# A minibinder for a MYM-type domain-containing protein

The target is a MYM-type domain-containing protein from Gammaproteobacteria.

Target sequence: MRDHLYYRCAVCHRPPRGFCWLDPNREQPPERRRASFRRFCSRDCQDLYYQLQRKGVAMNRTDLEQKAAESVLGPLGDYVMQVGMDKGLGQYSKAEILGLVDTILEAYHRTLQELYKDEVPF

Starting binder: SEEIKMMLKMIRENLDFIQEMAAKNKDLEQLKKNLILYGEMLDDFEAEAKDDPELQKIIKSHKKRVKKLQIRVDRLIKANQ

The predicted pose of the binder on its target:
Amino acid sequence: MRDHLYYRCAVCHRPPRGFCWLDPNREQPPERRRASFRRFCSRDCQDLYYQLQRKGVAMNRTDLEQKAAESVLGPLGDYVMQVGMDKGLGQYSKAEILGLVDTILEAYHRTLQELYKDEVPF
Amino acid sequence: SEEIKMMLKMIRENLDFIQEMAAKNKDLEQLKKNLILYGEMLDDFEAEAKDDPELQKIIKSHKKRVKKLQIRVDRLIKANQ
């Protein structure tokens, strides 16, 4: 599966910014080695990924993504309360909708990076 | 072939960021490691696309840029020692 390779950071899902990782085992077929390619938004995310690969830590990425999605519910609820519970989503202004989107994305990306850090053993 | 073209576009974008970071004198050892990885990928692409002259031209252009950035980053690392 290669849908994450080009469009988002392998750790936090923010846009990638020139950091990468590739499996150092050159004995692998080129296709397999190329499939290991990952991009990152930052040195921090690159370093986290490298540490986990060196330690052989197996990660259930789906579980981390689910936890990050669930963690958005608190900030999302706070935002909706701030806008007002007396109107529906279709009545939000453009600015209110963009604020909602920013709230969701910021909470998701931050939480995903934090969960990734929690997987790094001492 | 379409996957290689997409990955070449991605490499070009990352080389733009590497060039920006090098100009700011930031993370030079990490940029050096990143450039080595891109060189390895481009060597793999060159072998895989040996029968495609159009892709060969694009790959060789990317390899030339990687070499230029490697020289620049290596000089900056030495200057900071």

All structures and binding effects here are model predictions, and experiments might show something different.

## Helix 1 and the adjoining loop

Trial 1 gives the binder aspartate in place of Asn14 and glutamate in place of Lys26. Predicted binding is much stronger, and this becomes the parent sequence. Asn14 hydrogen-bonds to the target's Arg39 and Gly18 backbone. Asp14 gives up the backbone bond but forms a salt bridge with Arg39. Position 26 makes no lasting contact either way, so the bridge is the likelier cause, though added negative charge may also suit this arginine-rich surface.

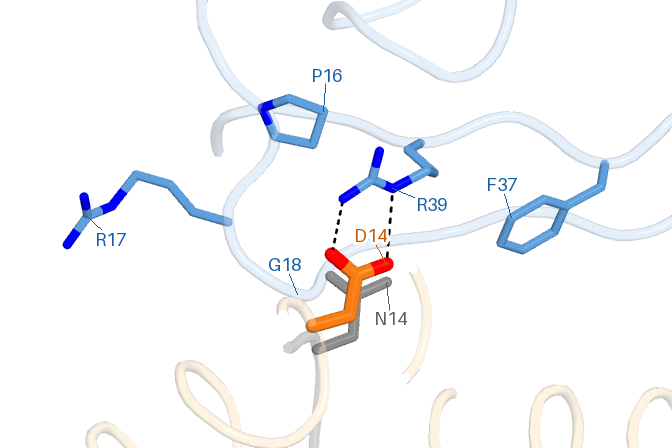
Aspartate in place of Asn14 near the target's Gly18 and Arg39, with the old side chain gray, the new one orange and target residues blue. Here and below, any dashes link polar atoms that lie close in one sampled model; the description keeps to bonds found in a majority of the models.

Trial 2 puts proline in place of Asp14, glutamine in place of Glu40 and leucine in place of Val66. Together they are expected to hurt badly. Pro14 loses the bridge to the target's Arg39 and may distort helix 1. On helix 2, Glu40 pairs with the target's Arg26 and Arg33, whereas neutral glutamine only hydrogen-bonds to Arg33. Position 66, on helix 3, stays out of contact.

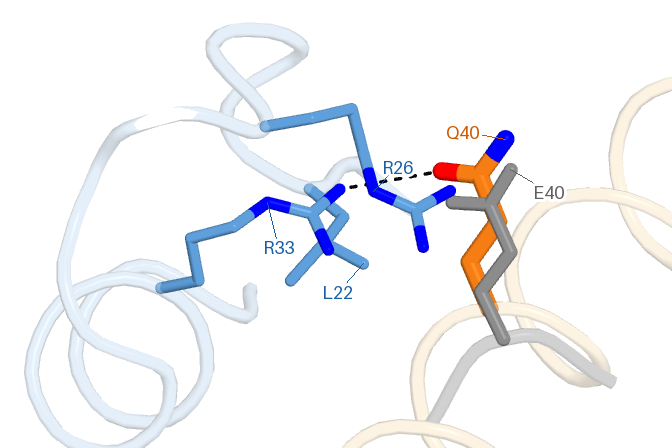
Glutamine in place of Glu40, with the target's Leu22, Arg26 and Arg33.

With aspartate in place of Glu3 and tyrosine in place of Asp14, trial 3 has far weaker predicted binding. No reliable bound arrangement emerges, so the new contacts are unknown. Glu3 only grazes the target in the parent sequence, which casts more suspicion on the loss of Asp14's charge beside the target's Arg39.

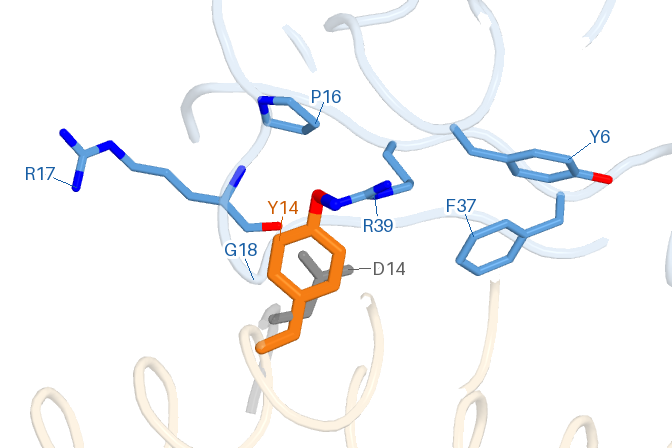
Tyrosine in place of Asp14, with the target's Arg17, Gly18 and Arg39.

Trial 4 introduces tyrosine in place of Met7 and tryptophan in place of Asp27. Predicted binding falls sharply, and the binder's placement is uncertain. In the parent sequence, Met7 rests against the target's Arg34 and Phe37, while Asp27, in the loop, pairs with the target's Arg43. Crowding at the first site or lost charge at the second could be responsible.

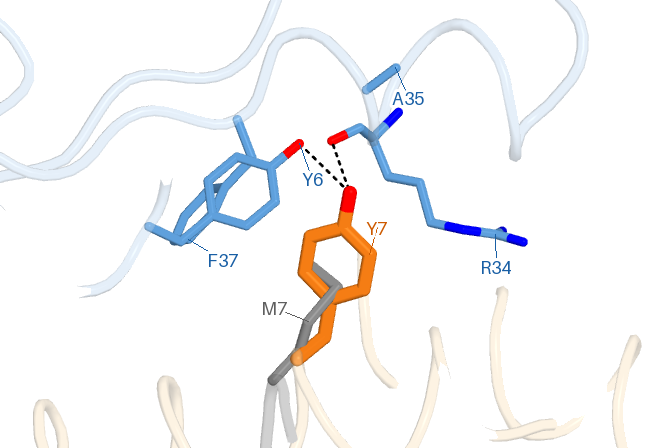
Tyrosine in place of Met7, with the target's Tyr6, Arg34 and Phe37.

In trial 5, leucine in place of Met10 and phenylalanine in place of Tyr38 leave predicted binding about the same, and neither is kept. Leu10 preserves methionine's packing against the target's Tyr6, Tyr7 and Arg39, adding a backbone hydrogen bond to Arg39. Phe38, like tyrosine, lies against the target's Cys20 and Phe37, suggesting that the hydroxyl is dispensable.

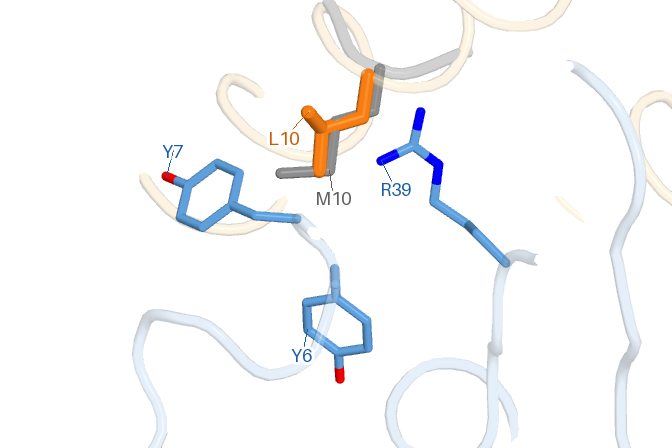
Leucine in place of Met10, with the target's Tyr6, Tyr7 and Arg39.

Trial 6 uses asparagine in place of Met6 and leucine in place of Phe17, a pair expected to hurt greatly. Met6 lies against the target's Tyr6 and Tyr7, and the shorter, polar asparagine loses touch with them. Leu17 still meets the target's Arg17, but without an aromatic face. Both edits plausibly reduce the nonpolar surface buried by helix 1.

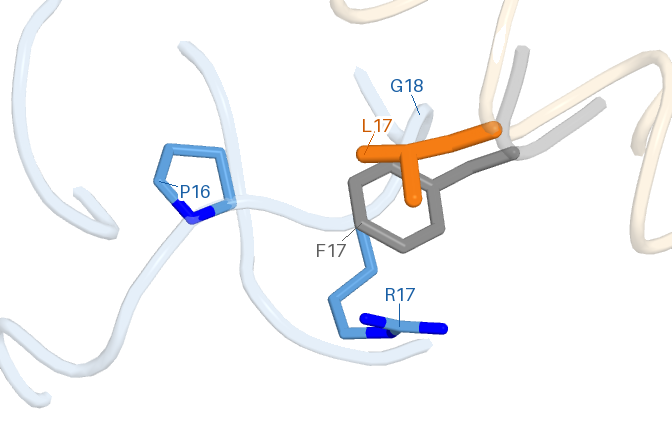
Leucine in place of Phe17, with the target's Pro16, Arg17 and Gly18.

## Helix 2 and its surroundings

Trial 7 brings in tyrosine in place of Gln30 and tyrosine in place of Asp44. Predicted binding is stronger, and both enter the parent sequence. Gln30 touches the target's Phe19, Arg43 and Gln46; Tyr30 instead lies against Arg43 and hydrogen-bonds to Asp47. Asp44 touches only the target's Pro30, while Tyr44 extends over Arg33 and Arg34 too, hydrogen-bonding to Arg33. A tyrosine ring can cover an arginine side chain while its hydroxyl finds a polar partner, which may explain the shared gain.

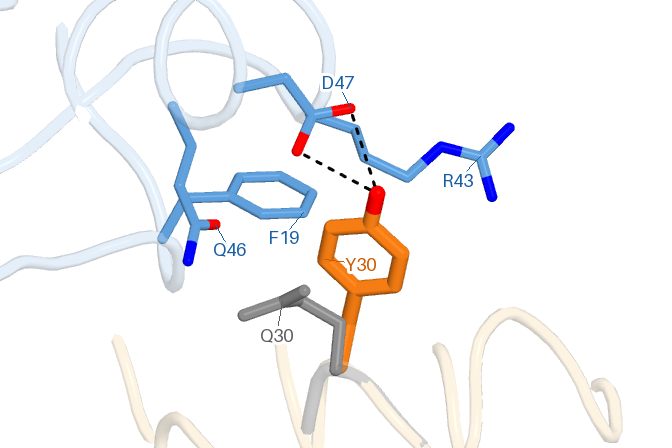
Tyrosine in place of Gln30, with the target's Phe19, Arg43, Gln46 and Asp47.

Trial 8 combines glutamate in place of Asp27, arginine in place of Glu40 and phenylalanine in place of Met41. The set is expected to hurt. Glu27 keeps the bridge to the target's Arg43, and Phe41 retains methionine's target neighbours, Leu22, Arg34 and Phe37. The likeliest culprit is Arg40, which abandons the bridges to the target's Arg26 and Arg33 and brings positive charge close to Arg26.

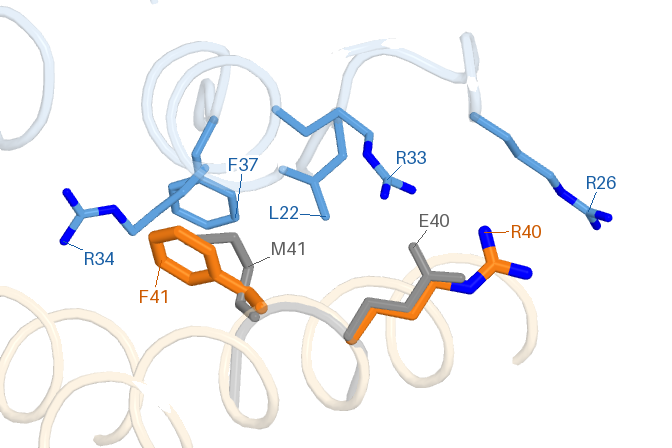
Phenylalanine in place of Met41 and arginine in place of Glu40, with the target's Leu22, Arg26, Arg33, Arg34 and Phe37.

For trial 9, tyrosine in place of Glu3 and glutamine in place of Glu48 make predicted binding much weaker. In the current parent sequence, both glutamates form salt bridges with the target's Arg34. Tyr3 settles against the target's Tyr6 instead, and Gln48 makes no persistent contact. Leaving Arg34 without either acidic partner probably accounts for the loss.

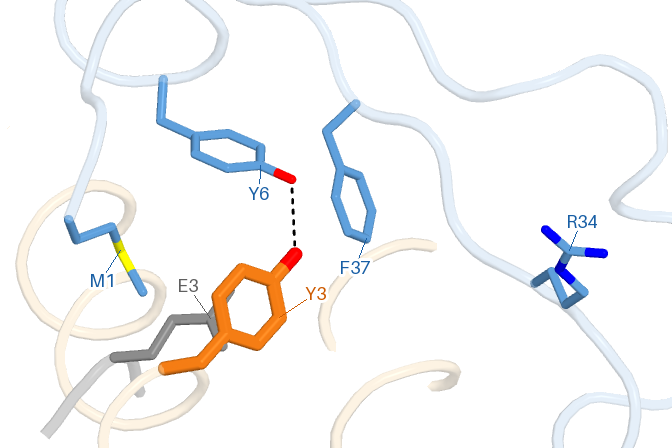
Tyrosine in place of Glu3, with the target's Tyr6, Arg34 and Phe37.

Trial 10 has tyrosine in place of Glu3, glutamine in place of Lys33 and isoleucine in place of Leu37. Predicted binding is essentially unchanged, so the parent sequence stands. Tyr3 trades the salt bridge to the target's Arg34 for a hydrogen bond. Gln33 hydrogen-bonds to the target's Tyr50, which lysine only brushes. Ile37 keeps leucine's packing against the target's Cys20, Trp21 and Leu22 and also reaches Phe37. Tyr3 appears tolerable with Glu48 present, which points to the loss of Glu48 as the problem in trial 9.

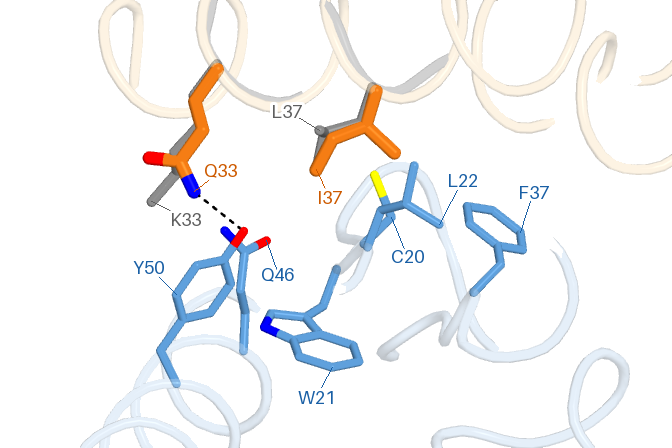
Isoleucine in place of Leu37 and glutamine in place of Lys33, with the target's Cys20, Trp21, Leu22, Phe37 and Tyr50.

Aspartate in place of Glu40 and aspartate in place of Tyr44 give trial 11 weaker predicted binding. The shorter Asp40 pairs with the target's Arg26 but no longer with Arg33. Asp44 takes over that bridge, yet loses tyrosine's packing across the target's Pro30, Arg33 and Arg34. Charge pairing alone seems unable to make up for lost reach and surface coverage.

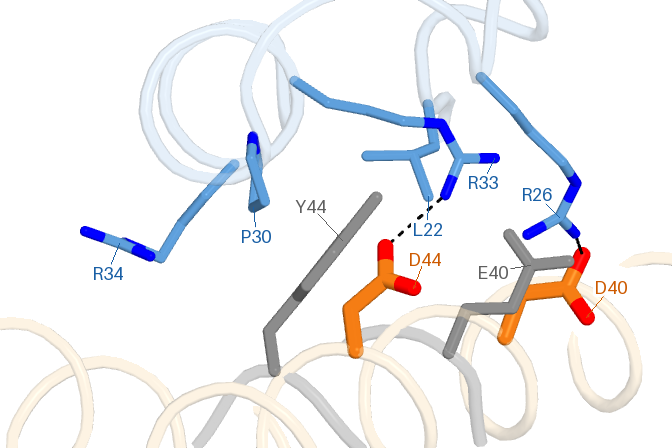
Aspartate in place of both Tyr44 and Glu40, with the target's Arg26, Pro30, Arg33 and Arg34.

## Polar edges and nonpolar patches

Trial 12 joins tyrosine in place of Glu3, glutamate in place of Asp27 and glutamine in place of Lys33. These are expected to help, and all are carried forward. Tyr3 and Gln33 again hydrogen-bond to the target's Arg34 and Tyr50, respectively. The longer Glu27 lies along the target's Arg43 while preserving the salt bridge, and the binder's Tyr30 gains contact with the target's Phe19 and Gln46. The difference from trial 10 could come from adding Glu27, retaining Leu37, or both.

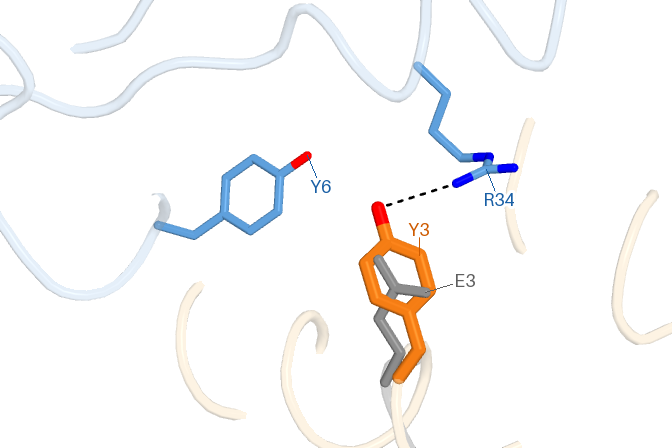
Tyrosine in place of Glu3, with the target's Tyr6 and Arg34.

Trial 13 places tyrosine in place of Phe17 and leucine in place of Glu40, and predicted binding weakens. Tyr17 meets the target's Arg17 just as phenylalanine does. Leu40 finds nonpolar contact with the target's Leu22, but this apparently fails to repay the lost bridges to Arg26 and Arg33.

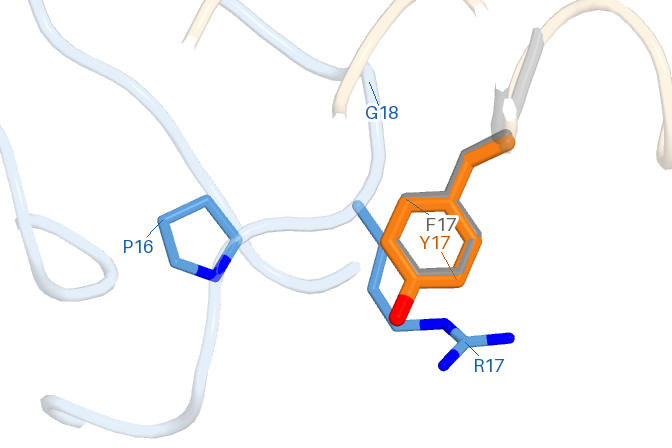
Tyrosine in place of Phe17, with the target's Pro16, Arg17 and Gly18.

In trial 14, alanine in place of Phe17 and phenylalanine in place of Tyr44 are expected to hurt. Ala17 still touches the target's Arg17, though with much less surface to offer. Phe44 keeps the packing against the target's Pro30, Arg33 and Arg34 but cannot hydrogen-bond to Arg33. Either the missing ring or the missing hydroxyl could matter.

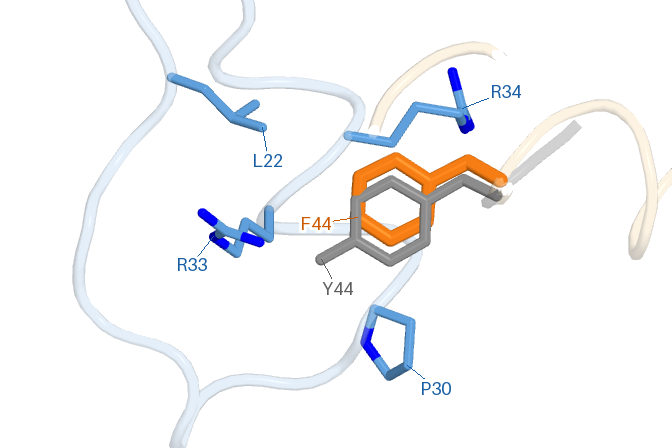
Phenylalanine in place of Tyr44, with the target's Pro30, Arg33 and Arg34.

Trial 15 sets isoleucine in place of each of Met6, Met10 and Met41. Predicted binding is weaker. Ile6 only skims the target's Tyr7, Ile10 loses the target's Tyr6, and Ile41 loses the target's Leu22. Isoleucine is hydrophobic too, but it is shorter and branches near the backbone, so it probably cannot follow the surface as methionine does.

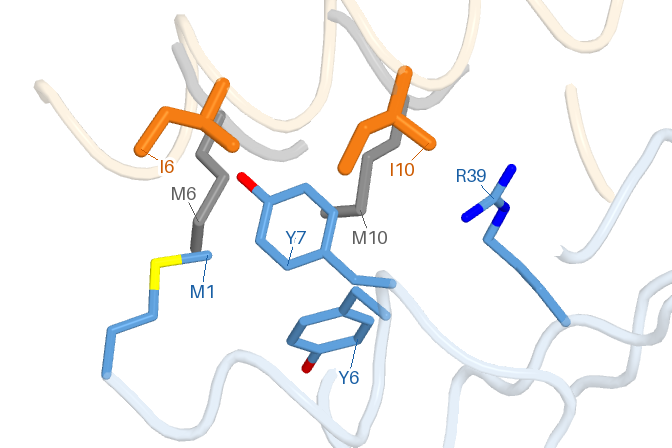
Isoleucine in place of both Met10 and Met6, with the target's Tyr6, Tyr7 and Arg39.

With proline in place of Glu13 and lysine in place of Glu40, trial 16 shows much weaker predicted binding. Glu13 has only marginal contact with the target's Arg39, so proline may do its harm by disrupting helix 1. Lys40 reverses the charge, loses the bridges to the target's Arg26 and Arg33, and merely grazes Leu22.

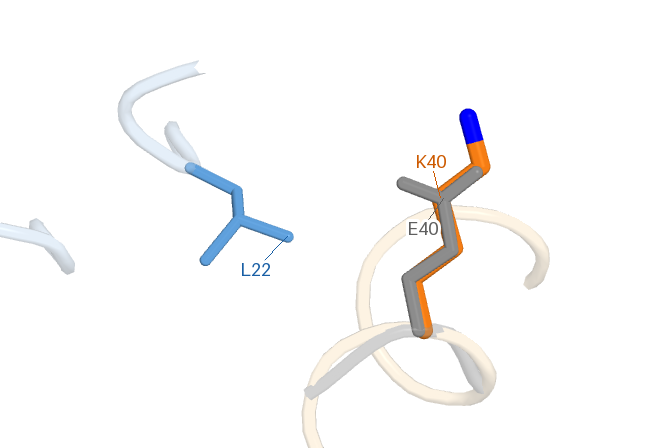
Lysine in place of Glu40 near the target's Leu22, with the old binder overlaid on the new pose.

## The whole interface

The best design comes from trial 12 and carries the edits of trials 1, 7 and 12. Its interface is modelled with confidence, and its predicted binding is much stronger than the starting binder's.

Final binder: SEYIKMMLKMIREDLDFIQEMAAKNEELEYLKQNLILYGEMLDYFEAEAKDDPELQKIIKSHKKRVKKLQIRVDRLIKANQ

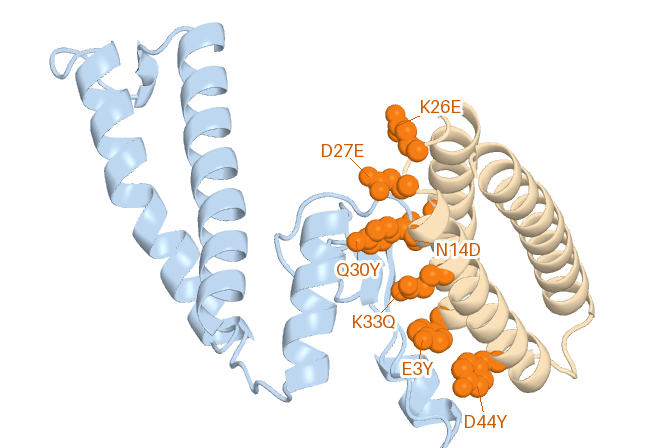
The final complex, with the target pale blue, the binder pale orange and side chains that differ from the start as orange spheres.

The predictions favor acidic side chains facing the target's arginines: Asp14 for Arg39, Glu27 for Arg43, Glu40 for Arg26 and Arg33, and Glu48 for Arg34. Every trial replacing Asp14, Glu40 or Glu48 weakens predicted binding, although each includes other edits.

They also favor tyrosine at binder positions 30 and 44, combining packing with hydrogen bonds to the target's Asp47 and Arg33. Tyr3 and Gln33 fit at the edges, without a separately demonstrated benefit.

The nonpolar contacts appear to suit methionine at binder positions 6, 7 and 41, methionine or leucine at 10, and aromatic rings at 17 and 38. The binder's Leu37 covers the target's Cys20, Trp21 and Leu22. The binder's Asn34, never edited, hydrogen-bonds to the target's Gly18 backbone and Gln46.

The predictions argue against positive charge at binder position 40, proline within helix 1, stripping the target's Arg34 of its acidic partners, and shorter polar or isoleucine replacements for the interface methionines.